The antibody in these trials covers a helical face and an adjoining loop of its target, a bacterial DUF1844 domain-containing protein. Every structure and outcome here comes from prediction, not measurement.

Target: MEHNDRNDQLFQGLVFQYQQMTMMALGKISRPEGGIQSNLEEASLYIDLLAMIEEKTRGNLSGPLHRFITQTLQDLRLNFVDETQRARAAANGSPDESDAESGDTPQG

Starting design: VH: EVQLQQSGAEVVRSGASVKLSCTASGFTISSSTIHWVKQRPEKGLEWIGWINNKGKTIYVPKFQGKATMTADTSSNTAYLQLSSLTSEDTAVYYCNAEKVLFFILLSYWGQGTLVTVSA VL: DIVMTQSQKFMSTSVGDRVSITCKASQNLYGMLAWYQQKPGQSPKLMIYSKLMRYTGVPDRFTGSGSGTDFTLTISNMQSEDLADYFCQQSKQHPWTFGAGTKLELK

This is the structural model for those sequences.
Amino acid sequence: MEHNDRNDQLFQGLVFQYQQMTMMALGKISRPEGGIQSNLEEASLYIDLLAMIEEKTRGNLSGPLHRFITQTLQDLRLNFVDETQRARAAANGSPDESDAESGDTPQG
Amino acid sequence: EVQLQQSGAEVVRSGASVKLSCTASGFTISSSTIHWVKQRPEKGLEWIGWINNKGKTIYVPKFQGKATMTADTSSNTAYLQLSSLTSEDTAVYYCNAEKVLFFILLSYWGQGTLVTVSA
Amino acid sequence: DIVMTQSQKFMSTSVGDRVSITCKASQNLYGMLAWYQQKPGQSPKLMIYSKLMRYTGVPDRFTGSGSGTDFTLTISNMQSEDLADYFCQQSKQHPWTFGAGTKLELK
């Protein structure tokens, strides 16, 4: 509770930083300069880095911090799949392929 | 010591223009994004816009044409010009400099400048 | 525009109390939320950014929490110097917008 509060804040900040970088790379939030720019390869890298951090810290986090990083990863992965489906639909460009293929289905 | 020093209070006539200044010491404005914020008595804070370290500006739509933000790196000073003043422009105007180092935010506020628009 | 709603304009409190100030956004902020303190005659002071991060020099009795659209600033062991206006602000998308504020007052 009072122990490692600074380190807990720094850990939360690190996790949130990767979440922000991923969401910017997914085009979900604005960059500080106000632009929207998607880069799925970059987003995938940030998710992989955060997943590595979760694995390497497993068993060494408080319950709330463990829940925070695992829930963050779950949300990022869902958003990544969503943006991958949108990019695939846009590349196909067909009106006949309306929204049937979009959704939370992983494409890996 | 890091500081943002804003220019003194202004009393100006309706229809005129005013130019407010915000001078940094202890850091360079070219390393930061400068935000301008309006606060009327008993009202909340209103974001006007920002000017970044490359000179790009973004304005909230209601302030487009009302406000003009510029920066002079040689004097380490940011400026806010307000045009065609009305009583609705009577407010305190703050400058705020922000910079992100990795995930740590650095945020500095000026002391505010009161602008009073007289009829 | 993202509307930031602070439903309580005033809160009465006493030194030593635990105080919770709430803020609701009209859409998901993805954690892009800050809390500011403002005392009469002073500029706003950043307290919490990125939902959870305490700004430099802010006492650990200040904590941020929340998810999606619902956010809370909590002050444990309220001190007299904490009497102020508190504003939430979103930075998820332009224009950045503020809540109307919550003023803490002594009982």

Numbering runs sequentially along each chain. Binder residues are marked VH or VL, and unmarked residues are the target's. Each trial modifies the incumbent, the best design so far.

## Trial 1

Q: VH Phe103, in CDR-H3, rests against Leu10, Gly13, Leu14 and Gln17. What does VH Phe103Trp do?

A: It is predicted to diminish binding. No reliable pose emerges, leaving the cause unclear, and the starting design stays.

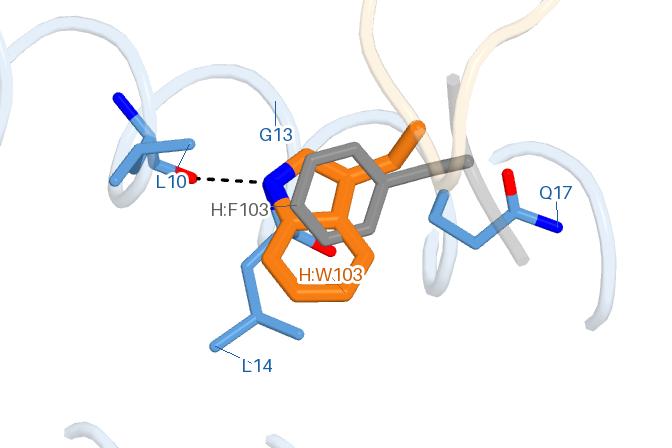
VH Phe103Trp near Leu10, Gly13, Leu14 and Gln17, with old side chains gray, new ones orange and target residues blue. Throughout, dashed lines are the polar contacts of just the one model drawn; some don't hold up in repeat predictions, and the text doesn't count them.

## Trial 2

Q: VH Val100 has no stable contact. What if it changes too, in VH Val100Gln/Phe103Trp?

A: The calculation sees little difference, so the incumbent stays. VH Trp103 keeps the phenylalanine's partners and hydrogen-bonds to the Leu10 backbone, so tryptophan can evidently fit. VH Gln100 finds no lasting partner.

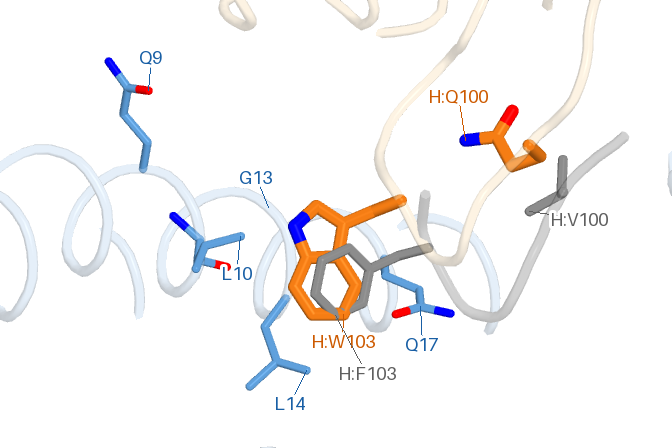
VH Val100Gln/Phe103Trp with Leu10, Gly13, Leu14 and Gln17.

## Trial 3

Q: In CDR-L2, VL Met53 touches Gln9 and Gly13, while VL Arg54 forms a salt bridge with Asp5 and a backbone hydrogen bond with Gln9. VH Trp50 has no steady contact. How does VH Trp50Met/VL Met53Asp/VL Arg54Tyr fare?

A: The calculation favors it, and it becomes the incumbent. VL Asp53 and VH Met50 only graze the target, and VL Tyr54 has no steady partner. But the pose shifts: VH Asn52 hydrogen-bonds to the Glu33 backbone, and VL Tyr49 engages Phe16 and Gln20. These gains may outweigh the lost salt bridge.

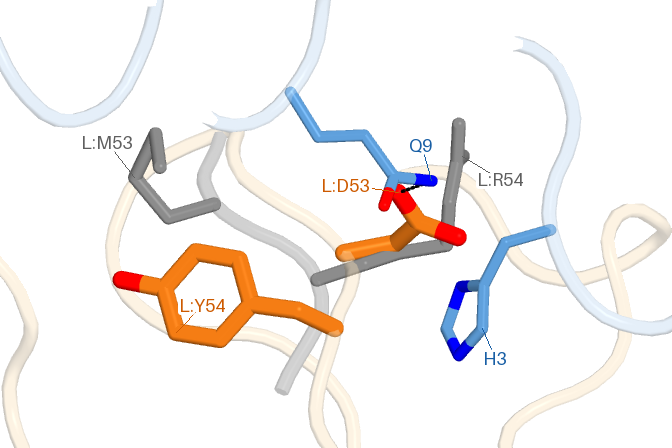
VL Met53Asp/Arg54Tyr near His3 and Gln9, with the old binder laid onto the new pose.

## Trial 4

Q: VL Leu52 lies against Gln12 and Phe16, VL Tyr54 lacks a steady contact, and VL Gln93 brushes Ser30. What comes of VL Leu52Ile/Tyr54Arg/Gln93Leu?

A: Predicted binding is about level, and the incumbent holds. VL Ile52 keeps the same partners, and the other new residues make only glancing contacts. In a shifted pose VL His94 gains Ser30 while VL Tyr49 loses Phe16 and Gln20, perhaps an even trade.

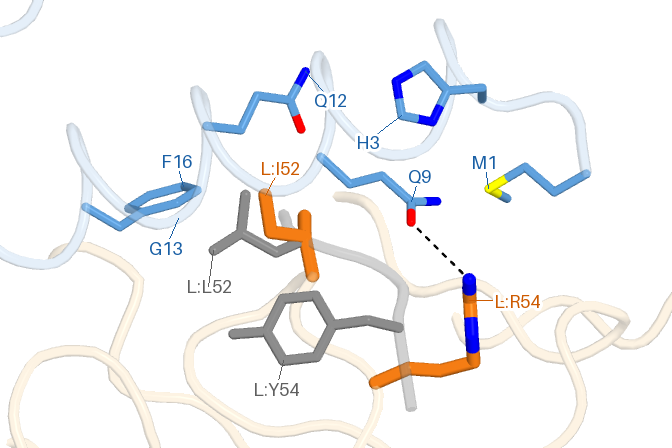
VL Leu52Ile/Tyr54Arg near Gln9, Gln12 and Phe16.

## Trial 5

Q: VH Phe103 now touches Gly13, Leu14 and Gln17. VL Lys92, in CDR-L3, touches Ile29 and pairs backbones with Ser30. What about VH Phe103Trp/VL Lys92Arg?

A: The pair is predicted to boost binding and is carried forward. The pose adjusts, with VH Trp103 against Leu14 and Gln17. VL Arg92 keeps the lysine's contacts and adds a hydrogen bond to the Lys28 backbone. Arginine's far-reaching guanidinium suits such a bond, though either replacement could contribute.

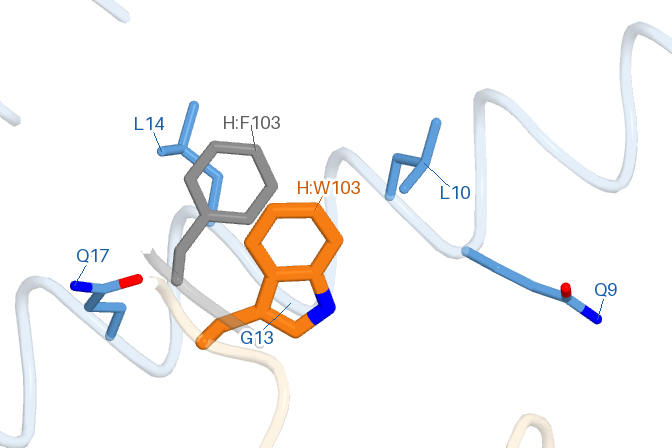
VH Phe103Trp beside Leu14 and Gln17.

## Trial 6

Q: VL Tyr30, in CDR-L1, nestles against Met23, Lys28 and Ile29, and VL Ser50 meets Phe16. What is the effect of VL Tyr30Arg/Ser50Val?

A: The calculation strongly disfavors it, and the incumbent remains. No dependable pose is found. A charge may sit poorly on this largely nonpolar patch, but the valine could share the blame.

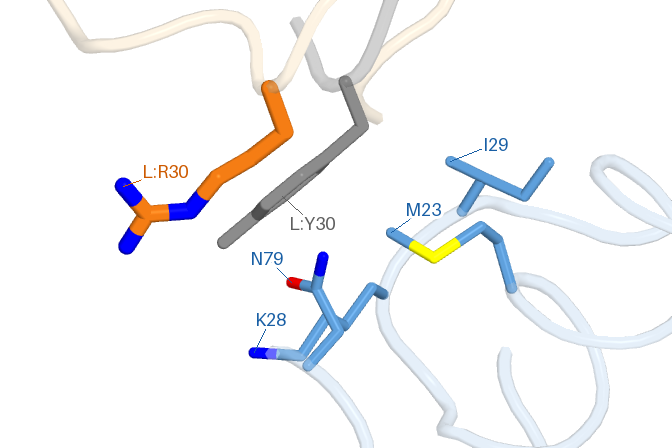
VL Tyr30Arg near Met23, Lys28 and Ile29, with the variant laid onto the earlier pose.

## Trial 7

Q: VL Leu29 has no stable contact, while VL Tyr30 and VL Arg92 both hold Lys28 and Ile29. What happens with VL Leu29Phe/Tyr30Phe/Arg92Met?

A: It is predicted to diminish binding sharply and is dropped. Again the pose is uncertain. Losing both the hydroxyl and the guanidinium removes hydrogen-bonding capacity beside the target loop, one possible cause.

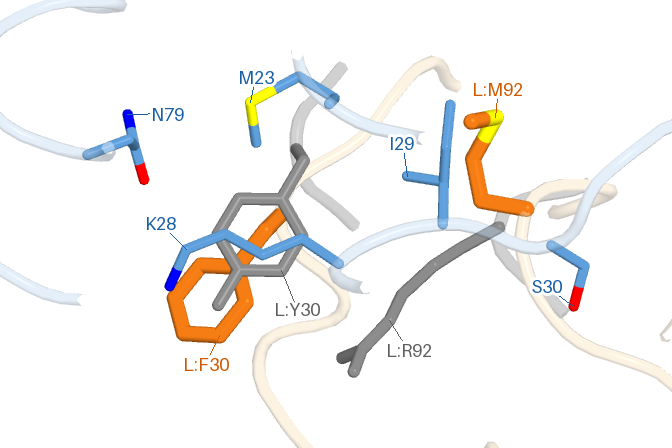
VL Tyr30Phe/Arg92Met near Met23, Lys28, Ile29 and Ser30, with the variant laid onto the earlier pose.

## Trial 8

Q: VL Ser50 touches Phe16, and VL Asp53 has no lasting partner. How does the calculation treat VL Ser50Tyr/Asp53Phe?

A: It favors the pair, giving a new incumbent. The pose moves, and both new rings settle against Phe16, displacing VL Tyr49 and VL Leu52 from it. VH Ile58 also reaches Gly34. Aromatic rings probably bury Phe16 better than small polar side chains can.

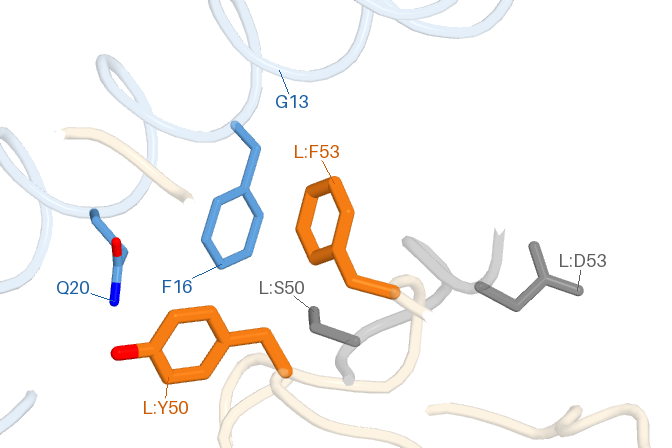
VL Ser50Tyr/Asp53Phe with Gly13, Phe16 and Gln20.

## Trial 9

Q: VL Tyr30 still covers Met23, Lys28 and Ile29, and VL Phe53 leans on Phe16. Where does VL Tyr30Trp/Phe53Met lead?

A: Predicted binding falls steeply, so the incumbent stands. VL Trp30 touches Met23 and Ile29 and makes a backbone hydrogen bond with Gln19, but misses Lys28. VL Met53 trades Phe16 for Gly13. Either loss may matter.

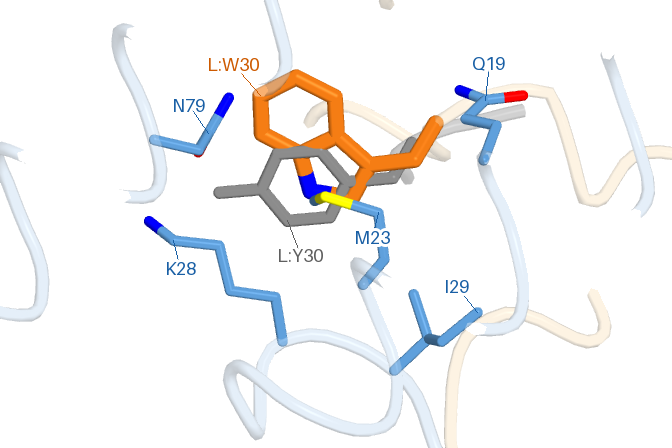
VL Tyr30Trp with Gln19, Met23, Lys28 and Ile29.

## Trial 10

Q: VH Phe102 only skims Gln17 and Gln20, while VL Phe53 contacts Phe16. What does VH Phe102Asp/VL Phe53Tyr bring?

A: It is disfavored by the calculation and set aside. VH Asp102 finds no steady partner, VL Tyr53 moves to Gln12, and the shifted pose pulls VH Trp103 off Leu10. An unpaired charge near the interface, or the ring's departure from Phe16, could be responsible.

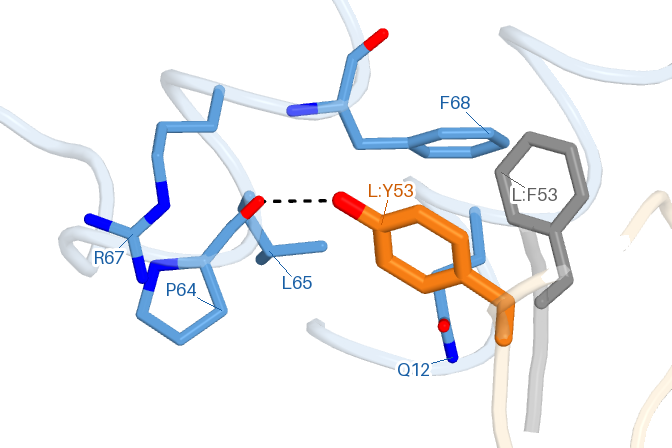
VL Phe53Tyr near Gln12 and Phe68, with the old binder laid onto the new pose.

## Trial 11

Q: VL Gln93 just brushes Ser30. What does VL Gln93Leu do alone?

A: It is predicted to boost binding and joins the incumbent. VL Leu93 lightly touches Lys28, Ser30 and Ile36, and VL His94 now rests on Ser30. Leucine may help seat CDR-L3 against the loop. In trial 4, the other replacements or the different background may have masked this benefit.

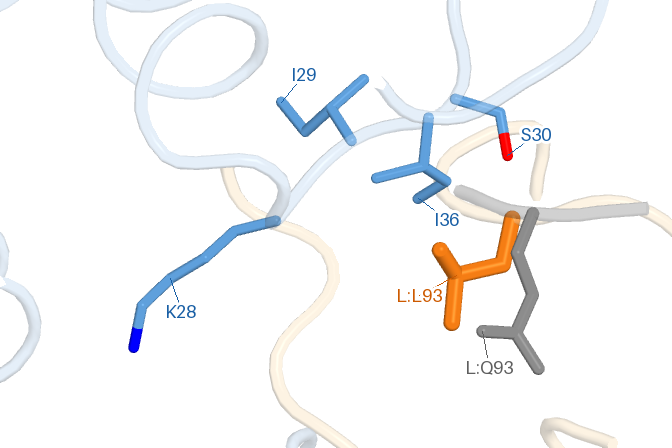
VL Gln93Leu with Lys28, Ile29, Ser30 and Ile36.

## Trial 12

Q: VL Tyr30 covers Met23, Lys28 and Ile29 and has a backbone hydrogen bond with Gln19, while VL Leu93 grazes the loop. What is the verdict on VL Tyr30Val/Leu93Tyr?

A: The pair is heavily disfavored by the calculation and is not kept. In a shifted pose, VL Tyr93 hydrogen-bonds to the Lys28 backbone and lies against Lys28, Ile29 and Ile36. VL Val30, however, retains only Ile29 and seems too short to span the patch.

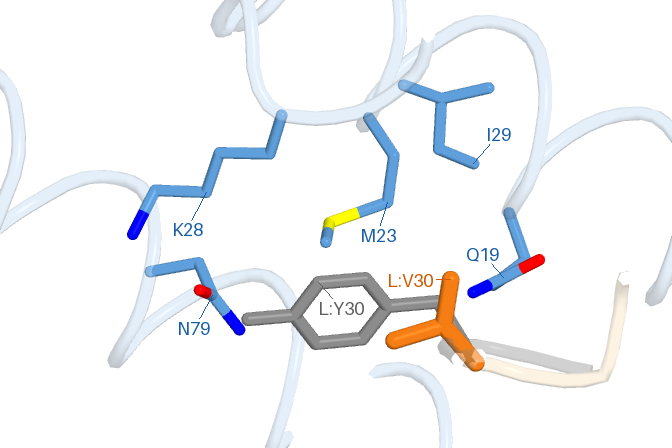
VL Tyr30Val with Gln19, Met23, Lys28 and Ile29.

## Trial 13

Q: VH Asn53 makes no steady contact, and VH Val100 now touches Pro32. What follows from VH Asn53Ser/Val100Gln?

A: The calculation favors the pair, which becomes the incumbent. VH Gln100 hydrogen-bonds to Gln20, VL Leu52 reaches Phe68, and VH Ser53 has no stable partner. The amide's new bond plausibly helps. It was absent in trial 2, so it may depend on the intervening changes in pose.

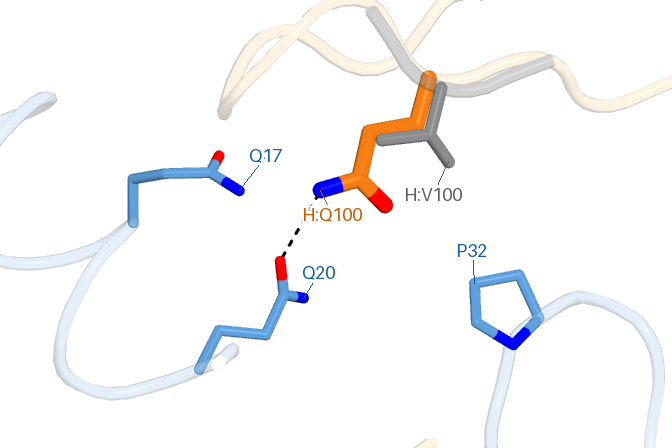
VH Val100Gln with Gln17, Gln20 and Pro32.

## Trial 14

Q: VH Trp103 covers Leu10, Gly13 and Leu14, with a backbone hydrogen bond to Gln17, and VL Arg92 bonds to the Lys28 backbone. What if both revert, in VH Trp103Phe/VL Arg92Lys?

A: The reversal is predicted to diminish binding, and the incumbent is retained. VH Phe103 loses Leu14, although VH Phe102 picks it up, and VL Lys92 lacks the bond to Lys28. This agrees with trial 5 but again cannot separate the two replacements.

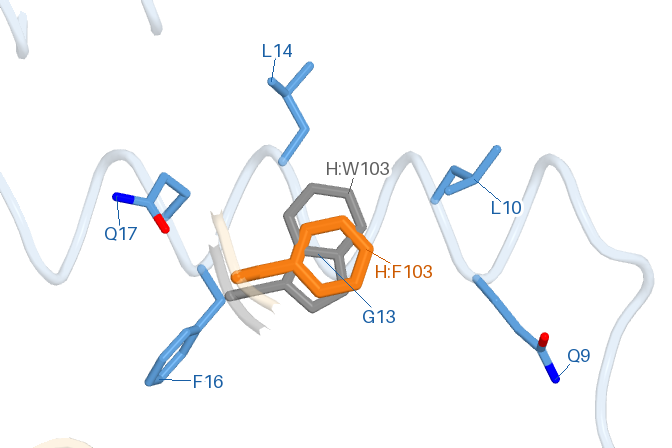
VH Trp103Phe with Leu10, Gly13, Leu14 and Gln17.

## Trial 15

Q: VH Trp103 lies along the helix, VL Leu52 touches Gln12 and Phe68, and VL His94 rests on Ser30. How does VH Trp103Gln/VL Leu52Val/VL His94Asn turn out?

A: Predicted binding drops greatly, leaving the incumbent in place. VH Gln103 merely grazes Gln17 and Gln20, VL Val52 loses steady contact, and VL Asn94 keeps only a backbone hydrogen bond with Ser30. The pose shifts, releasing Glu33 and Gly34 from CDR-H2. The smaller side chains probably bury too little surface.

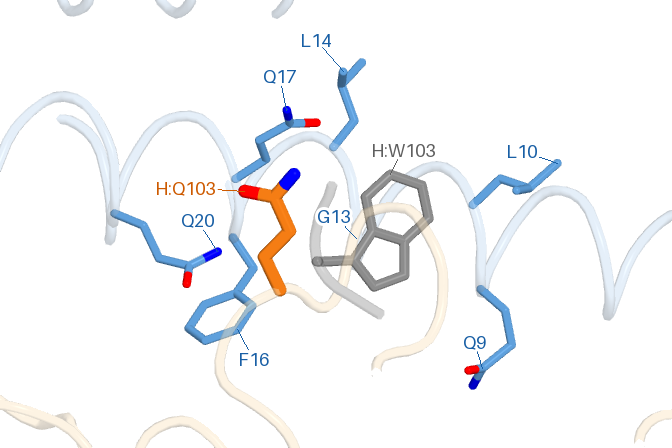
VH Trp103Gln with Leu10, Leu14, Gln17 and Gln20.

## What the target wants

The best design comes from trial 13. Its interface is confidently modelled, and it is predicted to bind far better than the starting design.

Final design: VH: EVQLQQSGAEVVRSGASVKLSCTASGFTISSSTIHWVKQRPEKGLEWIGMINSKGKTIYVPKFQGKATMTADTSSNTAYLQLSSLTSEDTAVYYCNAEKQLFWILLSYWGQGTLVTVSA VL: DIVMTQSQKFMSTSVGDRVSITCKASQNLYGMLAWYQQKPGQSPKLMIYYKLFYYTGVPDRFTGSGSGTDFTLTISNMQSEDLADYFCQQSRLHPWTFGAGTKLELK

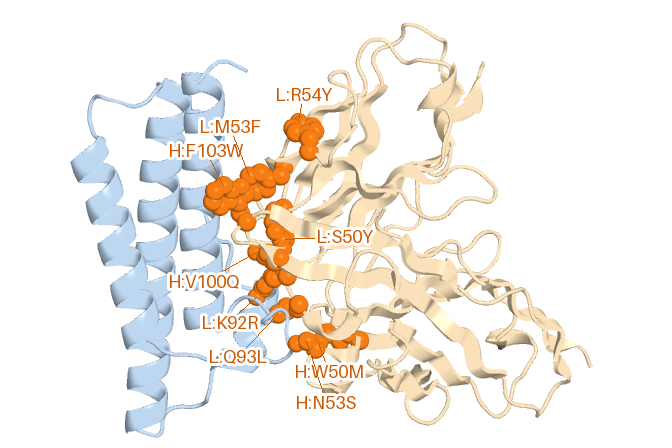
The whole final complex, with the target pale blue, the binder pale orange and side chains that differ from the start as orange spheres.

On the helical face, the predictions favor a large aromatic at VH 103 over Leu10, Gly13 and Leu14, with tryptophan preferred in company with VL Arg92. They also favor VL Tyr50 and VL Phe53 around Phe16, VL Leu52 by Gln12 and Phe68, and an amide at VH 100 to pair with Gln20.

At the loop, they favor VL Tyr30 spanning Met23, Lys28 and Ile29, VL Arg92 bonding to the Lys28 backbone, and leucine at VL 93, the only gain isolated by a single replacement. VL His94 holds Ser30, while VH Met50, VH Asn52 and VH Ile58 cover Glu33 and Gly34.

The predictions argue most strongly against replacing VL Tyr30: every variant that does so fares far worse, though each carries other changes. With the same caveat, they discourage a small polar residue at VH 103, a negative charge at VH 102, and moving the VL 53 ring off Phe16.